# Tuning a nanobody against a gammaproteobacterial host attachment protein

Target sequence: MRTHAGVWIDHRSAIVVILADGKSSTATIASQTEKPSRTSGGSHQREPWAHQSVVAEDHRDREYRHALTRFYEAVGKAIARADDLYLVGSGEARKELLHYLEEHDRFTGRVRESKPAQEMTEAEMVAETRRFYHLPMQEAS

Starting nanobody: EVQLVESGGGVVQPGGSLRLSCVASRIIISRRAAAWYRQTPGNQRDWLATITKKGKKNYADSVKGRFTVSRDNAKNTVYLQMNSLRPEDTALYYCRDLYDDYWGQGTLVTVSS

Predicted structure:
Amino acid sequence: MRTHAGVWIDHRSAIVVILADGKSSTATIASQTEKPSRTSGGSHQREPWAHQSVVAEDHRDREYRHALTRFYEAVGKAIARADDLYLVGSGEARKELLHYLEEHDRFTGRVRESKPAQEMTEAEMVAETRRFYHLPMQEAS
Amino acid sequence: EVQLVESGGGVVQPGGSLRLSCVASRIIISRRAAAWYRQTPGNQRDWLATITKKGKKNYADSVKGRFTVSRDNAKNTVYLQMNSLRPEDTALYYCRDLYDDYWGQGTLVTVSS
């Protein structure tokens, strides 16, 4: 039978819901990233400090982008065997994931929907995924 | 303002055919994944078909073999060819790009004798 996936995603985490054989499972995948330009110290505005900070911020920006790519790869692996995808999320992460999946052929199933959505709990995402696929509600596994 | 404008709906007898068009403005729809949906009153929108950025076509089981999604890059237009129409295909039909979230007015298809 078909395996249906639902994903809620932002730059910090993804909730992956898999519906198969009348059962559901969920997993939360952390991006393990922090946006560059941590402002600890709070003095990046000083002139000499700012020059050195520009070089360090470039390195951190590259590390951040690499970490996001590993995060999107982990989400792609989690849904790789699904036949369908319902994709929601906030900010740019949803669109970045969709682009990643298409450019790297990491999801070969049917992308049925991609739209913005506010942050949800795992239980809310399970319910939303079942609603989208017209499946009866059941207890979370 | 991004707009997707659906057209081509109408009244058709069972077994008939219609071709729906979705013309995009302010985006290049041919460089994006696009999808078709339909909705009846009191129900959520149902997914019908997707054409991916690379041109892969996917269909809901209920329409596979009867509906064909395609696009014309020169006209910035996505199409849905609907054949062997049935009364249960009566609905308001929408297209959209999968990267943005907006809906047009839709185009009404009525399958009735």

The site on this host attachment protein includes a helix carrying K95, L98, E102 and E103, followed by a loop and strand running to P116. The nanobody meets it with CDR2, CDR3 and several framework residues. Numbering is sequential along each chain and follows no antibody scheme, and both chains happen to have an L98. All structures and outcomes here are computed by a model, not measured.

Each variant is built on the best design so far, called the reference, and compared with it. Changes are always in the nanobody.

## The CDRs along the target helix

The first variant is K53Q/L98N. In CDR2, K53 forms a salt bridge with target E103. In CDR3, L98 rests against target E113 and hydrogen-bonds through its backbone to R94 and S114. The variant scores far below the reference. The model cannot place it reliably, so its contacts offer no explanation, though losing a charge and a hydrophobic side chain together may be costly.

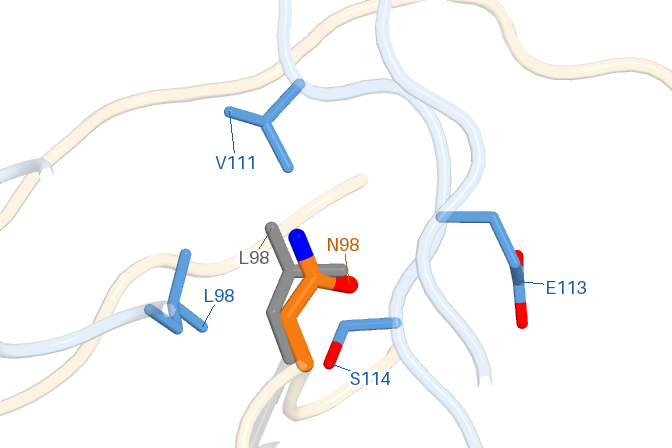
L98N laid onto the earlier design's pose, with the old side chain gray, the new one orange, and target L98, V111, E113 and S114 blue. Each close-up shows one of several predicted models, with close polar atoms joined by dashes; the description keeps to bonds found in a majority of the models.

Next is A33Y/Y59F. A33 in CDR1 only grazes target E102, while Y59 in CDR2 bonds to target R110 through its backbone. The pair is computed to be favorable and becomes the reference. Y33 lies against target L98 and V111, F59 keeps the backbone bond, and nanobody T52 and K54 gain bonds to E102, although some framework contacts go. The ring at 33 plausibly covers a hydrophobic patch that alanine cannot reach, but neither change is tested alone.

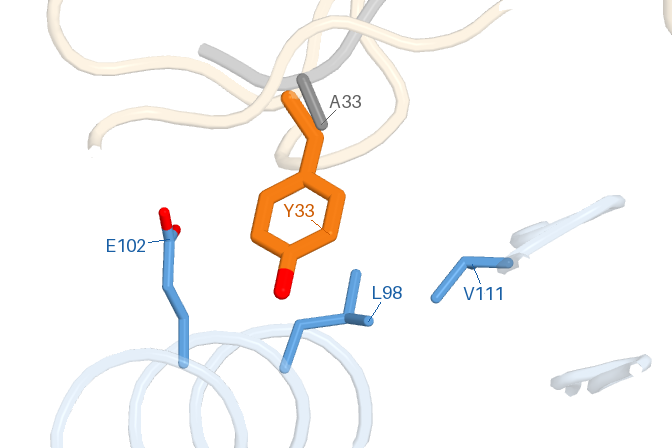
A33Y beside target L98, E102 and V111.

Y33S/D101N replaces that ring, along with a CDR3 aspartate lying against target P116. It scores about level with the reference and is not kept. S33 hydrogen-bonds to target E102, N101 still touches P116, and nanobody T50 and Y99 gain bonds. New polar contacts may make up for the lost packing, so an aromatic at 33 does not look essential.

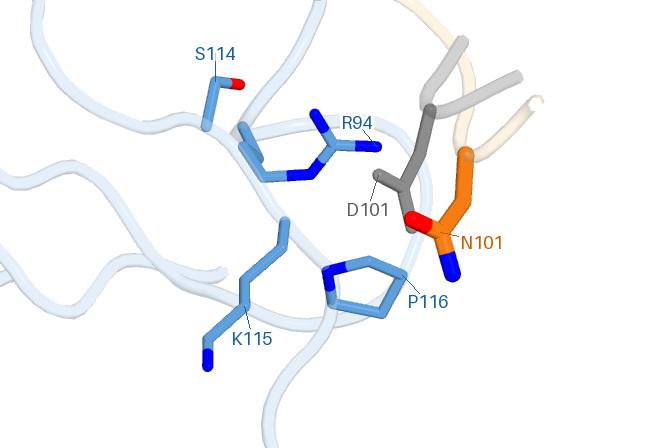
D101N near target R94, S114, K115 and P116.

K53Y/Y99K alters two residues facing the helix. K53 now contacts target H99, E102 and E103, and Y99 in CDR3 lies across target K95, L98 and H99. By the model, this variant is less likely to bind. Y53 touches the same residues without the salt bridge, while K99 keeps only K95 of its former partners and adds a backbone bond to target R94. Reduced helix coverage and a lysine beside a lysine are plausible costs.

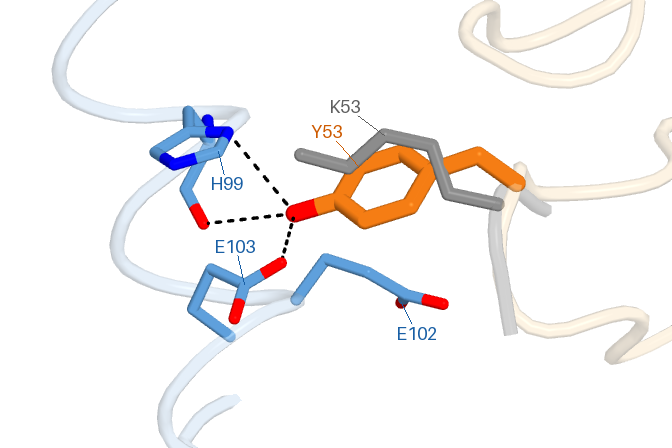
K53Y with target H99, E102 and E103.

## Between the helix and the strand

In T50K/R96N, the original CDR2 threonine just brushes target V111. R96 in CDR3 pairs with target E113 and bonds to the backbone of S114. These changes are expected to hurt badly. The nanobody shifts, N96 has no lasting contact, and K50 hardly reaches target E102 and F107. Losing the salt bridge could be responsible, as could fitting a long, charged residue at 50.

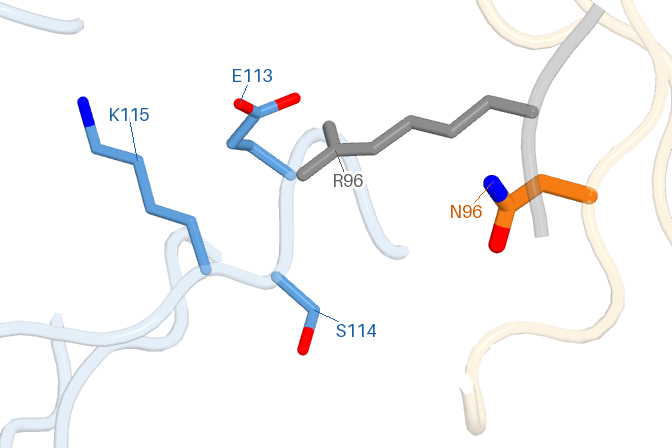
R96N near target E113, S114 and K115.

T52H/D101L changes a CDR2 threonine that touches and hydrogen-bonds to target E102, plus the aspartate beside target P116. The result is computed to be strongly unfavorable. H52 still bonds to E102, and L101 touches target K115 as well as P116. Nanobody K53 loses its backbone bond to E102 and nanobody L98 its packing against S114, but these differences do not readily explain so large a drop.

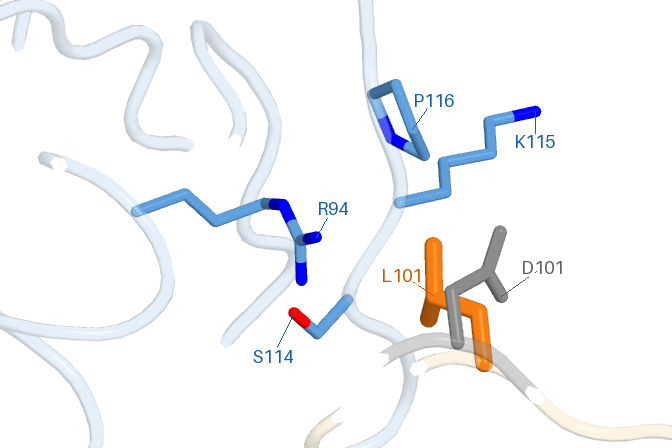
D101L with target R94, S114, K115 and P116.

T50W/K53R enlarges the threonine near target V111 and swaps the lysine contacting target H99, E102 and E103. It scores far below the reference. W50 lies against target R110 and V111, and R53 pairs with both glutamates. However, nanobody Y33 loses V111, and nanobody K54 loses its salt bridge to target D105. Tryptophan may be gaining its contacts by crowding its neighbors.

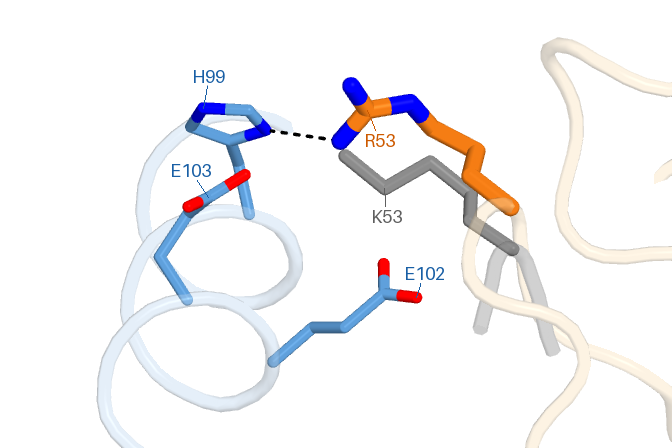
K53R beside target H99, E102 and E103.

Y33D/T52A replaces the ring on target L98 and V111 and the threonine bonded to target E102. The model makes this variant much less likely to bind and finds no dependable placement for it. One possible reason is that it brings a negative charge near E102 while removing one of that glutamate's partners.

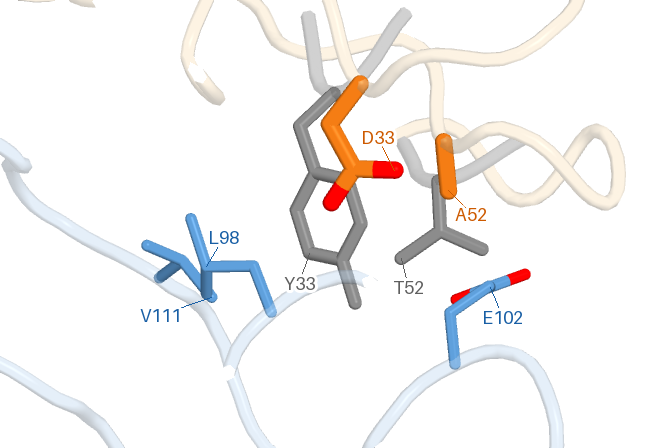
Y33D/T52A with target L98, E102 and V111.

K53V/L98M changes the lysine paired with target E103 and the CDR3 leucine, which now rests on target S114. Predicted binding is essentially unchanged, and the reference stays. V53 keeps only a backbone bond to target E102, while M98 stretches along target V111, R112 and E113. Nanobody K54 also loses its bridge to D105. Either these salt bridges matter little, or methionine's wider contact offsets them.

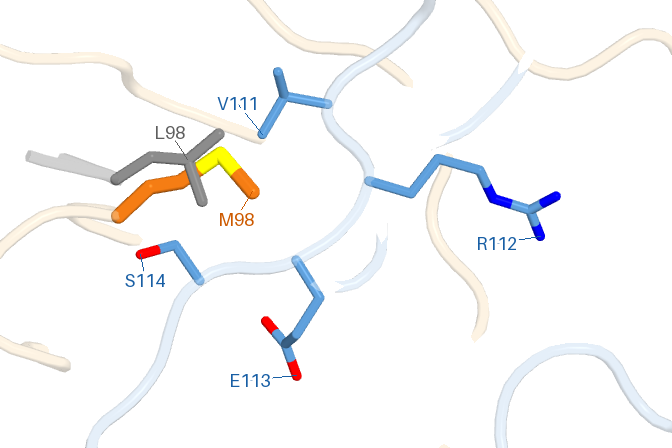
L98M along target V111, R112, E113 and S114.

K54H/R96Y replaces two basic residues. K54 in CDR2 bonds to the target backbone at E102 and E103 and pairs with D105, while R96 pairs with target E113. A large drop in predicted binding follows. H54 retains contact with E102 and Y96 still bonds to target S114, but both salt bridges disappear, as does one between framework D61 and target R2. The hydrogen bonds that remain apparently cannot replace that much charge pairing.

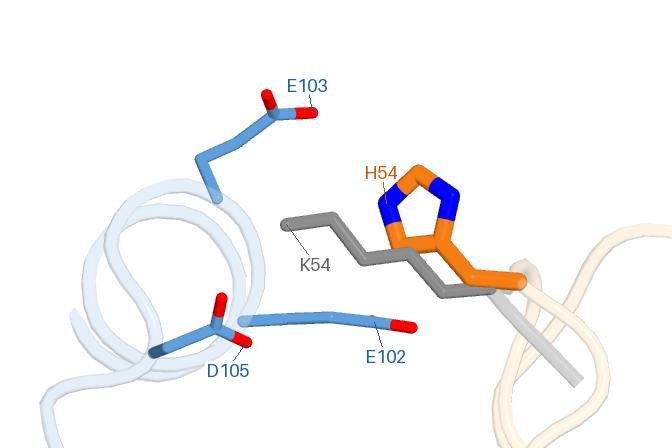
K54H near target E102, E103 and D105.

## The CDR3 contact surface

R96W/Y99Q changes the arginine at target E113 and the tyrosine spanning target K95, L98 and H99. The combination is computed to be highly unfavorable, with no trustworthy pose to inspect. Every variant lacking R96 has now fallen sharply, which suggests that its salt bridge matters, although each carries a second change.

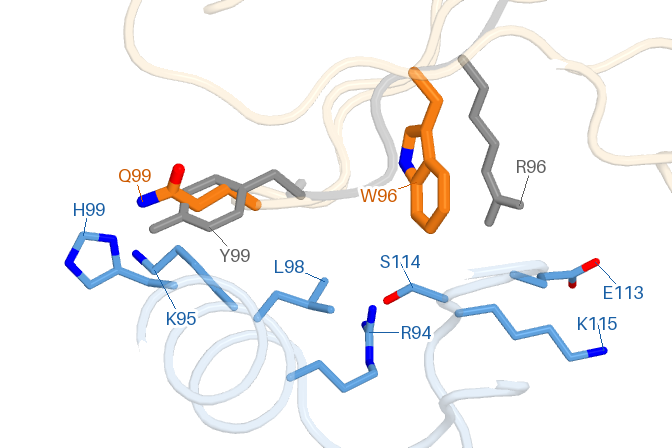
R96W/Y99Q with target K95, L98, H99, E113 and S114.

L98F/Y99Q combines the same replacement of the helix-facing tyrosine with a larger residue in place of the leucine on target S114. This variant scores below the reference. F98 spreads across target V111 through S114, but Q99 scarcely reaches target K95. As with Y99K, uncovering the helix is a likely cost, and extra strand contact does not appear to repay it.

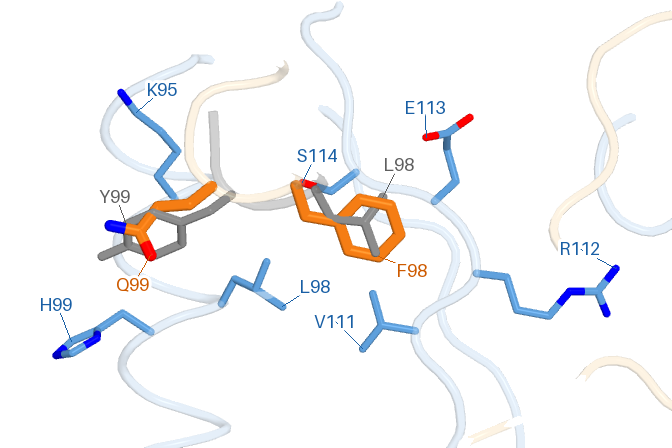
L98F/Y99Q with target K95, L98, H99 and V111 through S114.

Y33I/L98T puts smaller, beta-branched residues in place of the ring on target L98 and V111 and the leucine on target S114. It is expected to hurt considerably. I33 keeps target L98 but loses V111, and T98 still touches S114. Since serine is tolerated at 33, size there is not a sufficient explanation. Isoleucine cannot supply serine's hydrogen bond, and a short polar residue may suit nanobody position 98 poorly, as the L98N variant also suggests.

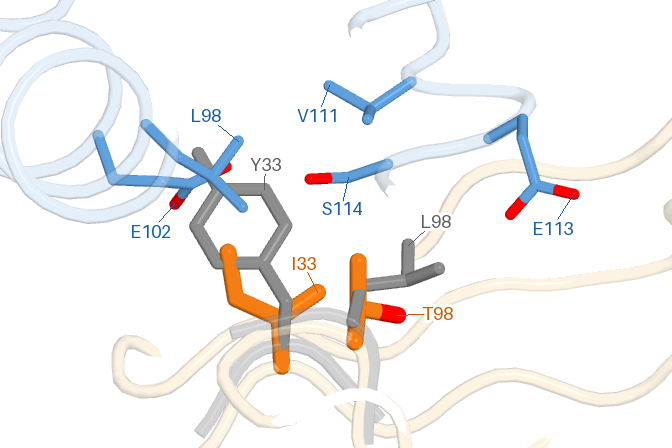
Y33I/L98T with target L98, E102, V111, E113 and S114.

## The edges of the site

K53P/K56I replaces two CDR2 lysines, the first contacting target H99, E102 and E103, the second bonded to the backbone of target T108. This variant is more likely to bind, by the model, and becomes the reference. P53 sits against E102 and I56 against T108. Nanobody Y33, T50 and N58 gain bonds to the target backbone, while T52 loses its bond to E102 and D100 its salt bridge to target K95. Proline may steady the loop and isoleucine may add useful packing, but their effects cannot be separated.

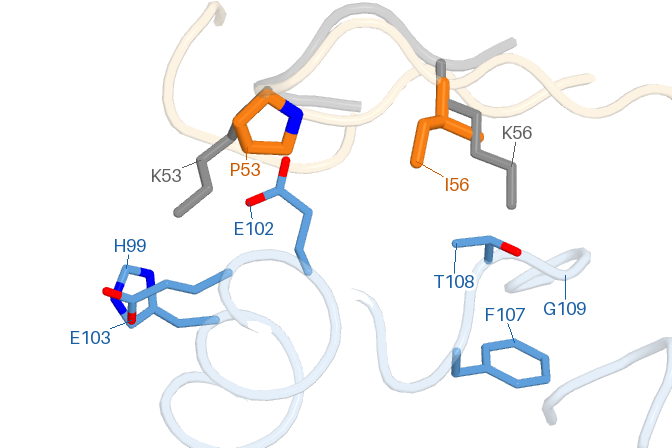
K53P/K56I with target H99, E102, E103, F107, T108 and G109.

I29V/D101G trims a CDR1 isoleucine with no consistent target contact and removes the side chain touching target P116. It is computed to be roughly neutral and is not kept. Neither new residue holds a contact, and nanobody T52 and D100 regain their interactions as others lapse. The P116 contact therefore looks dispensable.

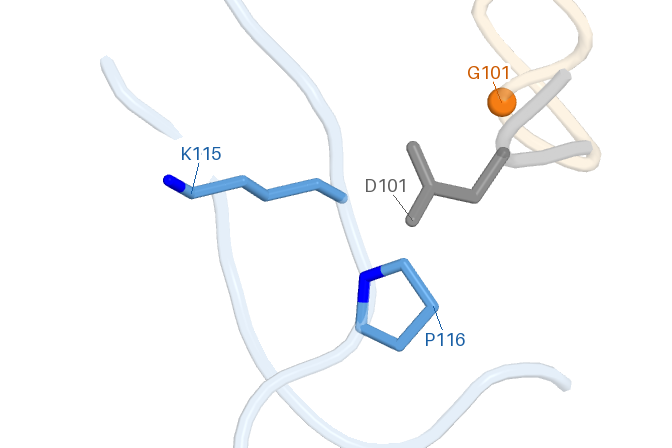
D101G near target K115 and P116.

## What this surface asks of a binder

The best design overall carries A33Y/K53P/K56I/Y59F. It scores above the start, and its interface is predicted with confidence.

Final nanobody: EVQLVESGGGVVQPGGSLRLSCVASRIIISRRYAAWYRQTPGNQRDWLATITPKGIKNFADSVKGRFTVSRDNAKNTVYLQMNSLRPEDTALYYCRDLYDDYWGQGTLVTVSS

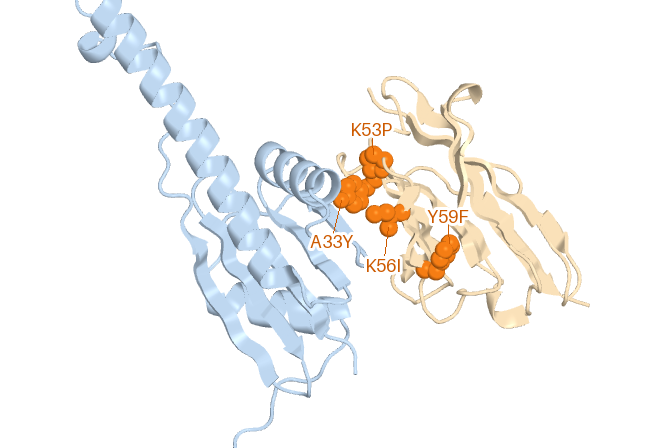
The whole final complex, with the target pale blue, the nanobody pale orange, and side chains that differ from the start as orange spheres.

The predictions favor nonpolar coverage of the target helix combined with a few well-placed charges. Nanobody Y33 and Y99 cover the area around target L98, with serine a tolerated alternative at 33 in the one pairing tried. Arginine at 96, opposite target E113, is the best-supported charge. Nanobody K54 pairs with target D105, and D61 with target R2 and R110. Framework Y37 and W47 also meet the target around R112, though neither they nor D61 are varied.

Compact threonines are favored at nanobody positions 50 and 52, and leucine or methionine at 98. Positions 53 and 56 need no positive charge, and proline with isoleucine scores best there. Position 101 accepts asparagine or glycine, whereas the variant with leucine fares poorly.

The predictions argue against bulky residues at 50 or 52, an acid at 33, short polar residues at 98, and replacing R96 or Y99. Because every variant carries two changes, these preferences are inferences about individual positions.